# Variants of a minibinder against archaeal ribonuclease VapC

The starting design was a 64-residue minibinder that laid two helices and a trailing loop against its target, the archaeal ribonuclease VapC. All structures and binding outcomes described here were computed, and none was measured experimentally.

Target sequence: MKKLIDTSALVENLRRGVLEEGALSVITLIEVLRGVSEGKRESVKSLLEESYAILGIDNRVVLAYCELYSELRKRGELVPDADLLVAATALAHGLTLVTKDRHFERLEKYGLKLELRS

Starting design: SPLTDEELVANMRAVIPMQLEVSKRMAAGEGGSQAELARRLRSLNDSFRKNLSAFLGVPFDPDQ

Predicted starting complex, target first:
Amino acid sequence: MKKLIDTSALVENLRRGVLEEGALSVITLIEVLRGVSEGKRESVKSLLEESYAILGIDNRVVLAYCELYSELRKRGELVPDADLLVAATALAHGLTLVTKDRHFERLEKYGLKLELRS
Amino acid sequence: SPLTDEELVANMRAVIPMQLEVSKRMAAGEGGSQAELARRLRSLNDSFRKNLSAFLGVPFDPDQ
Repeated sequence: MKKLIDTSALVENLRRGVLEEGALSVITLIEVLRGVSEGKRESVKSLLEESYAILGIDNRVVLAYCELYSELRKRGELVPDADLLVAATALAHGLTLVTKDRHFERLEKYGLKLELRS
Repeated sequence: SPLTDEELVANMRAVIPMQLEVSKRMAAGEGGSQAELARRLRSLNDSFRKNLSAFLGVPFDPDQ
């Protein structure tokens, strides 16, 4: 397991029927499921959990988040918490973040490994 | 008659491990012709896409 796949990349893959090996942040799981009708959430959640490792907000993610938040705040560069938690998850687990969102590029200087998709 | 939600989920569950296995073999350069593995993966991906689209009640369109 080398990759953390964010919501933007995951949704694109699912639209094409593509499954690639990797992990999802629990944040990504939430973002996908809140867009699924209530009666279908349990099934979609189960399919995702069978296909990907789901990474929660453990002690390492908490510390990575706080360090990243502190640096971004000093520079006036804060990003939404969802993006910051996903980046912190990738940093804490040493994973490459796979995303279509160019906004993550500014986090590479803090050690984020990034695979940007078009 | 259309498939039930239960049948659509079962179809997707059956296809997922095959998609992952073929993808892994392609990445490793194993298991025969890369062109044949690519054709098989495309077929499996299309099956998953069709069942997922029907289950969610919206067409997945990669151009959107």

On the binder's first helix, Met12 rested on target Leu47, while Ile16, Gln19 and Leu20 gathered around target Leu19, a loop residue. Binder Gln19 also hydrogen-bonded to the backbone of target Gly17. Binder Asp5 formed a salt bridge with target Lys40, and binder Arg13 engaged target Ser46 and Glu50. On the second helix, Asn45, Phe48, Arg49 and Leu52 covered the target from Leu14 to Leu19, and binder Phe55 met target Lys40 and Ser43. Phe60, in the binder's trailing loop, lay against target Leu14.

Every mutation below was in the binder. Each candidate was built from and compared with the current lead, initially the starting design.

(1) The pair p.Leu56Gln/p.Phe60Trp gave a large predicted loss. Leu56, on the second helix, had grazed target Val36, Lys40 and Val44, and Phe60 had contacted target Leu14. The candidate could not be placed reliably on the target. Added polarity near the valines or added bulk near the leucine may have been responsible, but the two effects were not separated.

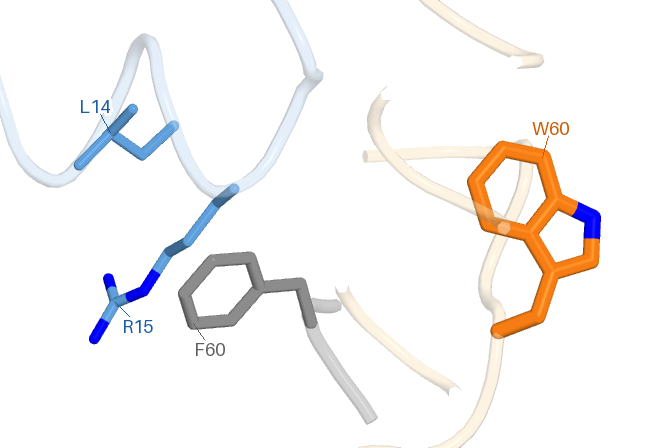
Mutation p.Phe60Trp near target Leu14 and Arg15, with the candidate overlaid on the earlier pose; close-ups show the old side chain in gray, the new in orange and target residues in blue. The close-ups each come from a single predicted structure, whose polar contacts are dashed; the description keeps to bonds found in a majority of the models.

(2) With p.Leu20Phe/p.Lys24Arg, predicted binding was stronger. Leu20 had reached only target Leu19, whereas Phe20 extended to target Glu21 and Ser51 as well. Further along the first helix, Lys24 had brushed target Glu21, and Arg24 held no lasting contact. Binder Phe48 also gained contact with target Leu14. The broader aromatic surface was a plausible cause, although this pair alone could not establish that. The candidate became the current lead.

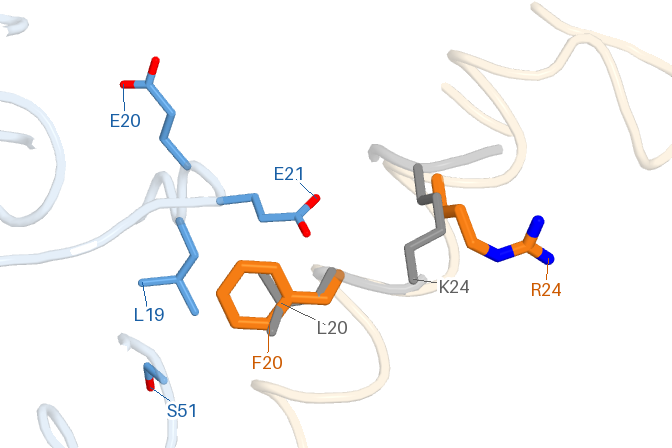
Mutations p.Leu20Phe/p.Lys24Arg beside target Leu19, Glu20, Glu21 and Ser51.

(3) The mutation p.Phe20Leu was predicted to be harmful. Leucine kept target Leu19 but gave up Glu21 and Ser51, and binder Phe48 left target Leu14. Because Arg24 remained, this comparison isolated a benefit of phenylalanine, probably its ability to span the target's loop and the neighbouring helix. Phe20 was retained.

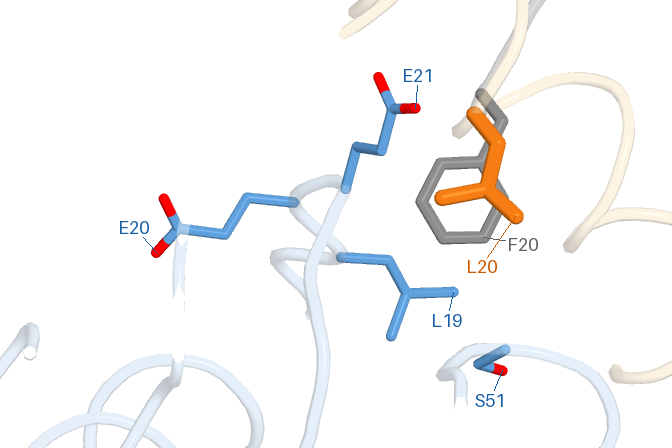
Mutation p.Phe20Leu with target Leu19, Glu20, Glu21 and Ser51.

(4) The candidate carrying p.Val15Leu was predicted to bind better. Neither side chain at this first-helix position touched the target consistently, and binder Phe48 lost its contact with target Leu14, so the contacts did not explain the gain. Leucine favors helices more than valine does and may have steadied the binder itself. This candidate became the current lead.

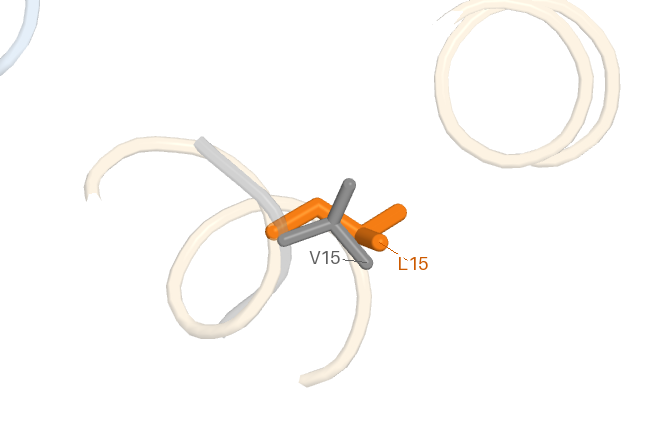
Mutation p.Val15Leu, with no target residue near enough to be drawn.

(5) Introducing p.Phe55Glu was expected to hurt greatly. In the current lead, Phe55 lay against target Lys40, Ser43 and Val44, with its backbone hydrogen-bonded to that lysine. The glutamate candidate had no dependable binding mode. Although a positive charge was nearby, a carboxylate was apparently a poor substitute for a ring covering the valine and the lysine's hydrocarbon stem.

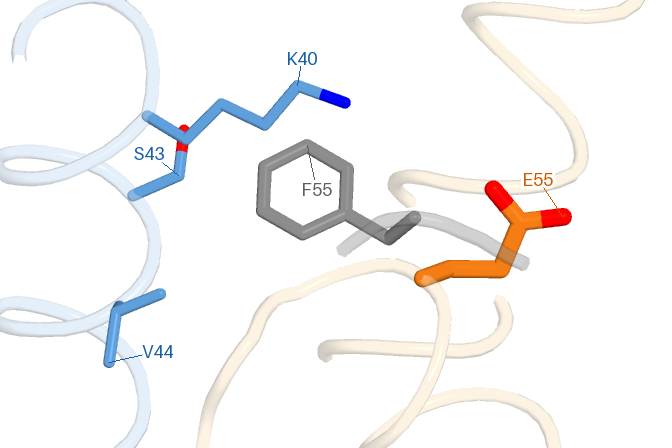
Mutation p.Phe55Glu, overlaid on the earlier pose, near target Lys40, Ser43 and Val44.

(6) With p.Phe55Tyr, predicted binding was essentially unchanged. Tyrosine preserved the backbone hydrogen bond to target Lys40 and the packing against Lys40 and Ser43. Contact with target Val44 lapsed, as did the salt bridge from binder Asp5. Set beside the glutamate result, this suggested that the aromatic ring was the important feature. The current lead kept Phe55.

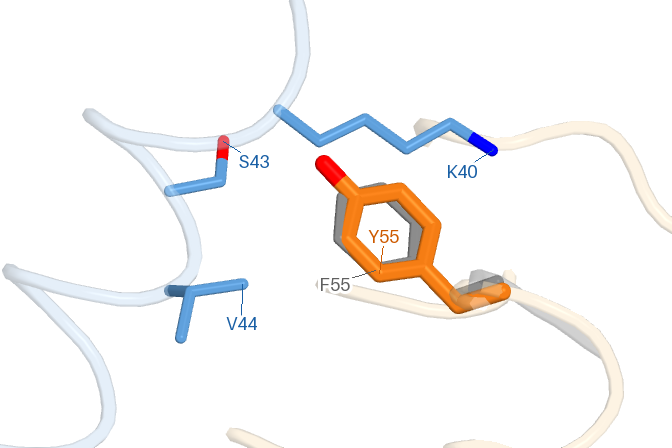
Mutation p.Phe55Tyr beside target Lys40, Ser43 and Val44.

(7) The mutation p.Phe60Leu produced a predicted gain. In the current lead, Phe60 had sat against target Val11 and Leu14, whereas Leu60 lay along target Arg15. Binder Pro62 now rested on target Arg16 and hydrogen-bonded to it through the proline's backbone. The smaller side chain seemingly let the trailing loop settle against these arginines, which offer both nonpolar stems and hydrogen-bond donors. The candidate took over as the current lead.

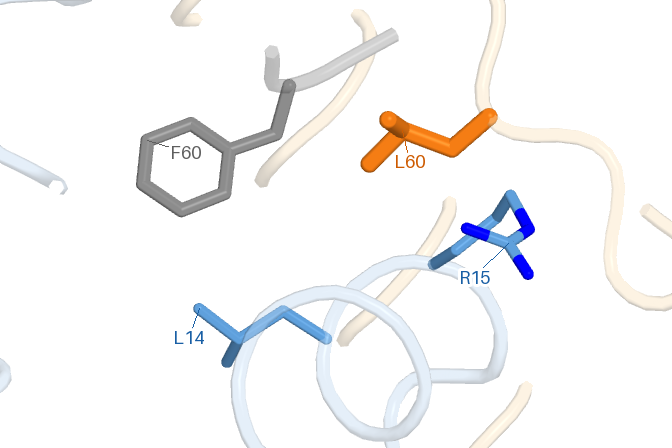
Mutation p.Phe60Leu near target Leu14 and Arg15, with the previous binder overlaid on the new pose.

(8) For p.Asn45Leu, predicted binding was much weaker. Like asparagine, leucine contacted target Gly17 and Val18 from the second helix. Binder Gln19 gained a hydrogen bond to the backbone of target Leu19, while binder Pro62 lost its bond to target Arg16. The local contacts offered little explanation, but a wholly nonpolar side chain may have suited the polar backbone of this target loop poorly.

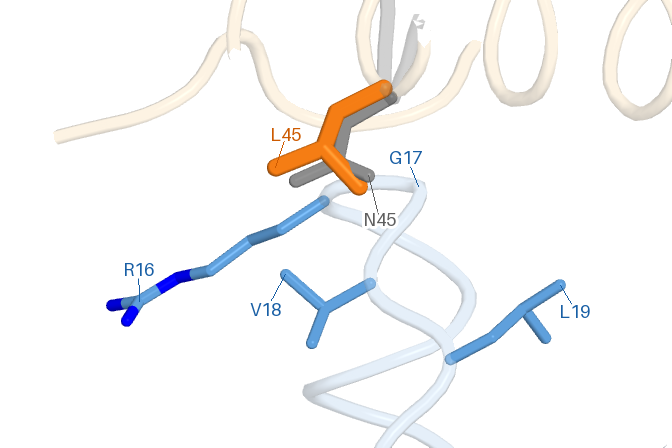
Mutation p.Asn45Leu with target Arg16, Gly17, Val18 and Leu19.

(9) The mutation p.Asn45Gln was predicted to be harmless, though without benefit. Glutamine maintained contact with target Gly17 and Val18, and binder Gln19 again bonded to the backbone of target Leu19. The site appeared to accept extra length when the amide was preserved. Asn45 stayed in the current lead.

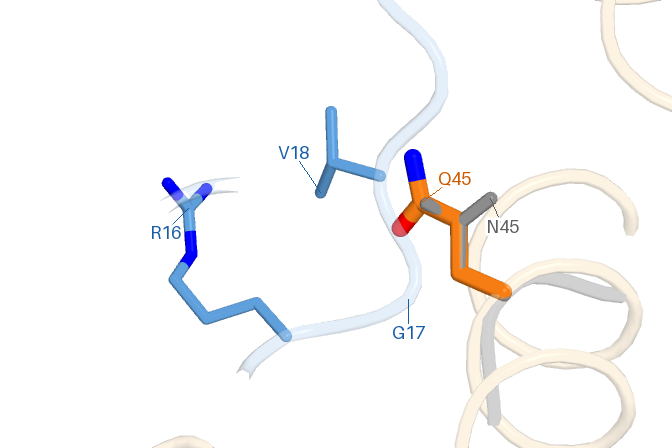
Mutation p.Asn45Gln beside target Arg16, Gly17 and Val18.

(10) Combining p.Ile16Val/p.Leu60Gln led to a large predicted loss. Val16 kept target Leu19 and added Ser51, but Gln60 did not hold target Arg15 as leucine had. Binder Pro62 released target Arg16, and binder Arg13 lost its hydrogen bond to target Ser46. A new salt bridge from binder Asp61 to target Arg15 and contact between binder Phe48 and target Leu47 did not compensate. The loss could not be assigned to either mutation alone.

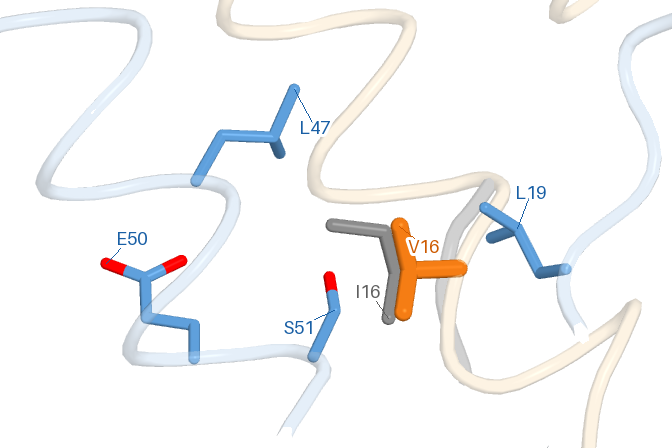
Mutation p.Ile16Val among target Leu19, Leu47, Glu50 and Ser51.

(11) The candidate carrying p.Gln19Ile was predicted to bind far worse. Isoleucine still touched target Leu19, but its hydrocarbon side chain could not reproduce glutamine's hydrogen bond to the backbone of target Gly17. The bond between binder Pro62 and target Arg16 also disappeared. Glutamine probably supplied a polar anchor that packing alone could not replace.

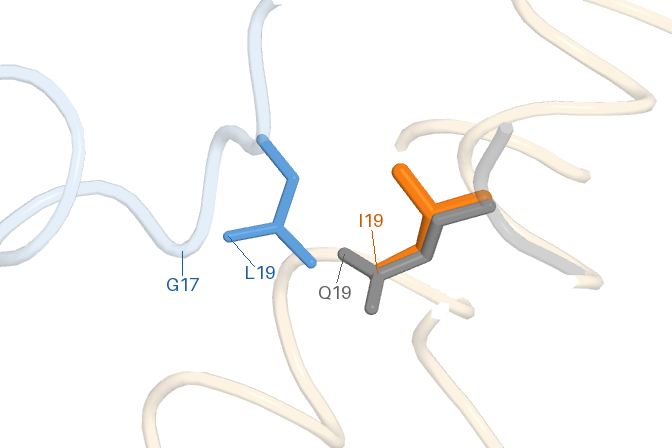
Mutation p.Gln19Ile near target Gly17 and Leu19.

(12) Introducing p.Asp5Asn left predicted binding about the same. The salt bridge from the first helix to target Lys40 gave way to a glancing contact. That charge pair seemed to contribute little, as is common where water competes for both partners. The current lead was unchanged.

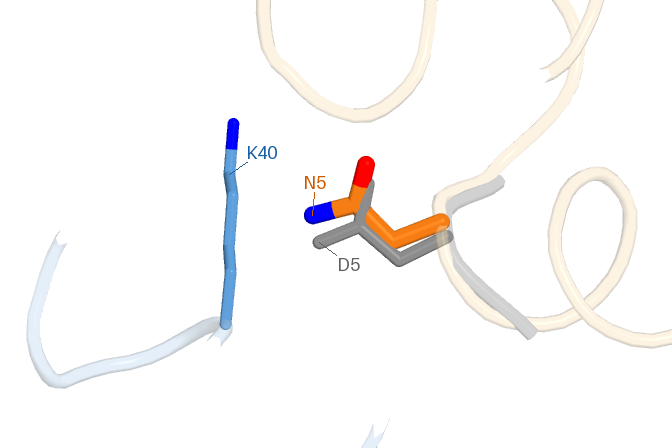
Mutation p.Asp5Asn beside target Lys40.

(13) The mutation p.Gln19Phe was predicted to be very harmful. The ring contacted target Leu19, but the hydrogen bond to target Gly17 was again absent. Binder Ile16 and Phe20 both lost target Leu19, and binder Arg49 replaced Phe48 against target Gly17. Besides removing the polar anchor, phenylalanine may have crowded its neighbours away from the loop.

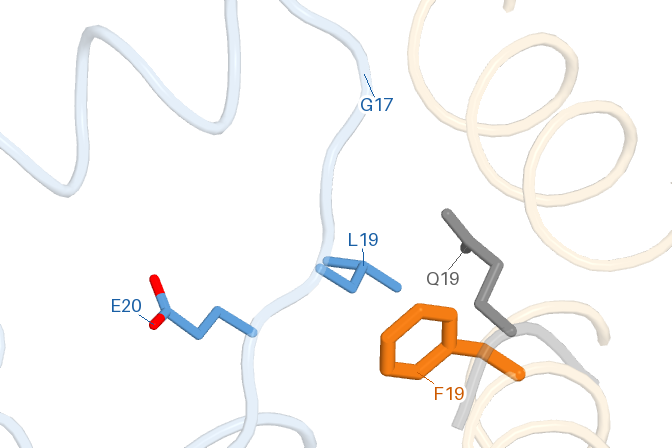
Mutation p.Gln19Phe with target Gly17, Leu19 and Glu20.

(14) With p.Leu52Lys, predicted binding was far weaker. Lysine preserved leucine's contact with target Leu14 and added a hydrogen bond to its backbone. However, binder Leu60 left target Arg15, binder Pro62 lost its bond to target Arg16, and the binder's Asp5 salt bridge broke. A positive charge was probably unwelcome at a nonpolar contact so close to the target's arginines, even with the extra hydrogen bond.

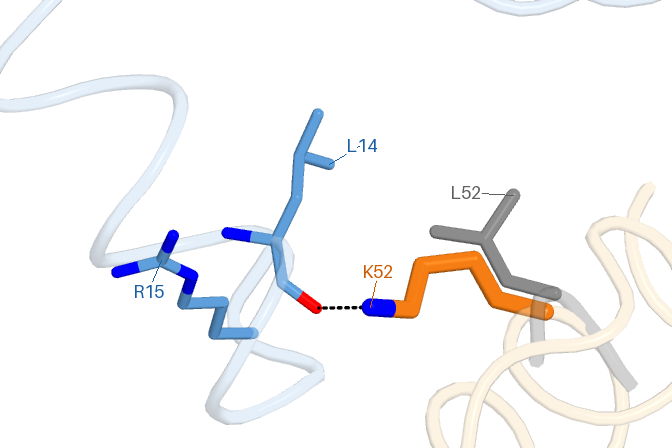
Mutation p.Leu52Lys near target Leu14 and Arg15.

(15) The pair p.Leu60Phe/p.Asp61Ser was expected to hurt. Position 60 moved from target Arg15 to Val11, Leu14 and Val32, and Ser61 lacked aspartate's faint contact with that arginine. Binder Pro62 traded its packing and hydrogen bond at target Arg16 for contact with Val11. This agreed with candidate 7 in suggesting that the loop was better placed along the arginines, although the serine's share remained unknown.

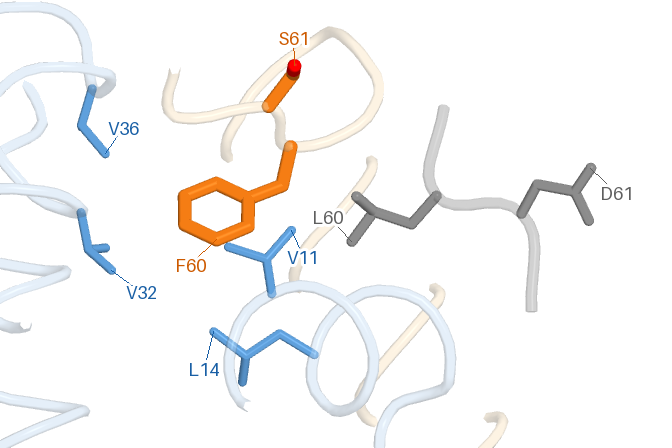
Mutations p.Leu60Phe/p.Asp61Ser near target Val11, Leu14, Val32 and Val36, with the previous binder overlaid on the new pose.

(16) The mutation p.Met12Tyr brought a large predicted loss. Tyrosine kept methionine's contact with target Leu47 and hydrogen-bonded to target Ser51. Binder Arg13, however, shifted onto target Leu47, losing its bond to Ser46 and its packing against Glu50, and binder Gln19 slipped off target Leu19. The rigid ring apparently disturbed more than its hydroxyl repaid.

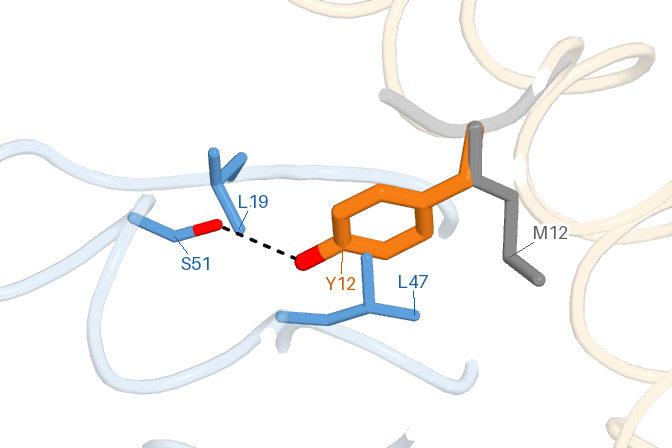
Mutation p.Met12Tyr among target Leu19, Leu47 and Ser51.

(17) For p.Met12Gln, predicted binding was weaker. Glutamine still reached target Leu47, while elsewhere binder Phe48 gained target Leu14 and binder Leu60 lost target Arg15. Since glutamine resembles methionine in length, its polarity was the likelier drawback against a leucine. Met12 was retained.

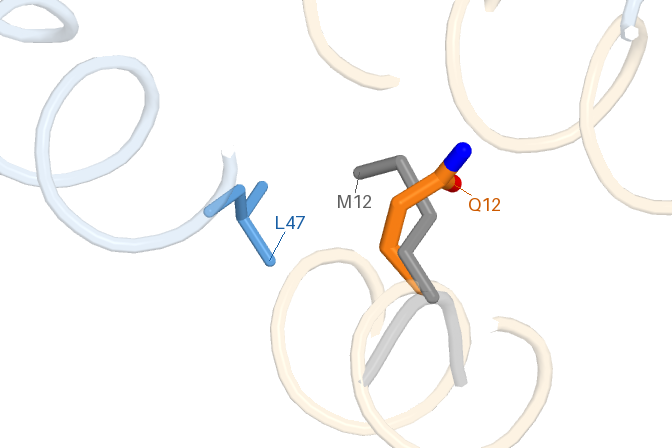
Mutation p.Met12Gln beside target Leu47.

(18) The candidate carrying p.Ile16Phe was predicted to bind much worse. Phenylalanine held target Leu19 and added Ser51, but binder Arg13 lost its hydrogen bond to target Ser46. The same exchange had accompanied valine in candidate 10. This position may therefore have depended on isoleucine's particular shape as well as its hydrophobicity.

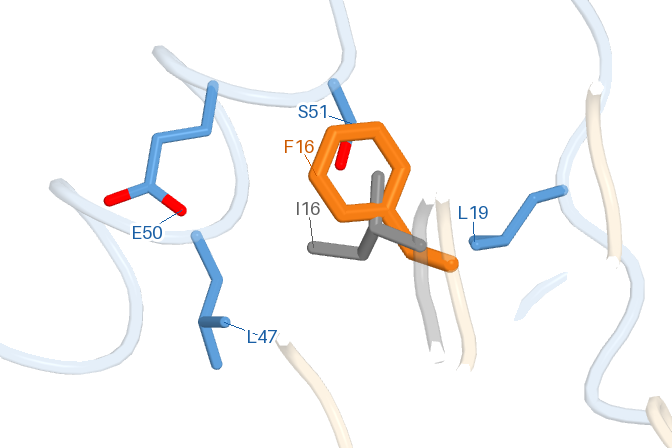
Mutation p.Ile16Phe with target Leu19, Leu47, Glu50 and Ser51.

(19) Introducing p.Asn45Ser resulted in a predicted loss. Asparagine had sat firmly against target Gly17 and Val18, whereas serine only skimmed these residues and Arg16. Binder Gln19 gained contact with target Val18 and a hydrogen bond to the backbone of target Leu19, without making up the difference. Serine retained polarity but was probably too short to fill the site.

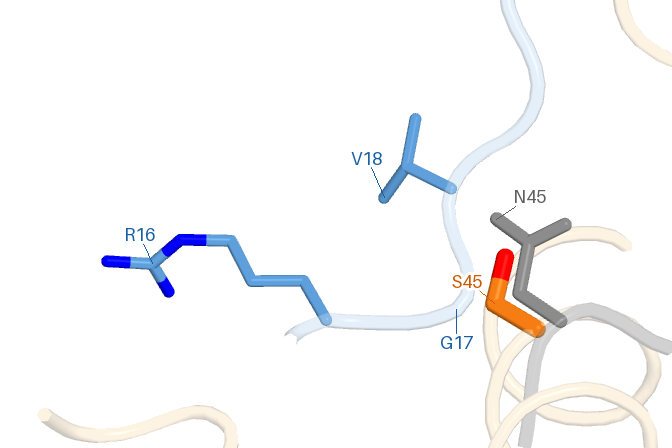
Mutation p.Asn45Ser near target Arg16, Gly17 and Val18.

The best design overall was candidate 7, which carried p.Val15Leu/p.Leu20Phe/p.Lys24Arg/p.Phe60Leu. Its predicted binding was much stronger than that of the starting design, and its interface was modelled with confidence.

Final design: SPLTDEELVANMRALIPMQFEVSRRMAAGEGGSQAELARRLRSLNDSFRKNLSAFLGVPLDPDQ

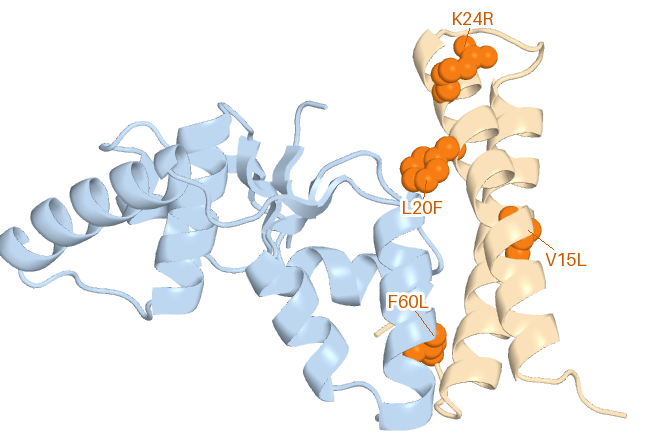
The final complex, with the target in pale blue, the binder in pale orange and side chains that differ from the start as orange spheres.

The predictions favored a binder that enclosed the target's Gly17–Leu19 loop with both nonpolar and amide side chains. Around target Leu19, they preferred isoleucine at binder position 16 and phenylalanine at 20. Along the loop, they preferred glutamine at binder position 19, bonded to the Gly17 backbone, and asparagine or glutamine at 45. Binder Arg13, Phe48 and Arg49 also lined the interface but were never varied.

Against the target's helices, the favored binder residues were flexible, nonpolar Met12 on Leu47, Leu52 on Leu14, and phenylalanine or tyrosine at 55 beside Lys40 and Ser43. Leucine was preferred at binder position 60, where it accompanied a trailing loop resting on target Arg15 and Arg16. Binder Leu15 was predicted to help without steady contact, the charge of binder Asp5 appeared dispensable, and the contribution of binder Arg24 was not isolated.

The predictions argued against hydrophobic replacements for the binder's amides at 19 and 45, aromatic bulk at 12 and 16, and lysine at 52 or glutamate at 55. Less severely, they disfavored a polar glutamine at 12 and a short serine at 45. An added hydrogen bond or salt bridge brought no predicted gain when established contacts on neighbouring parts of the interface gave way broadly.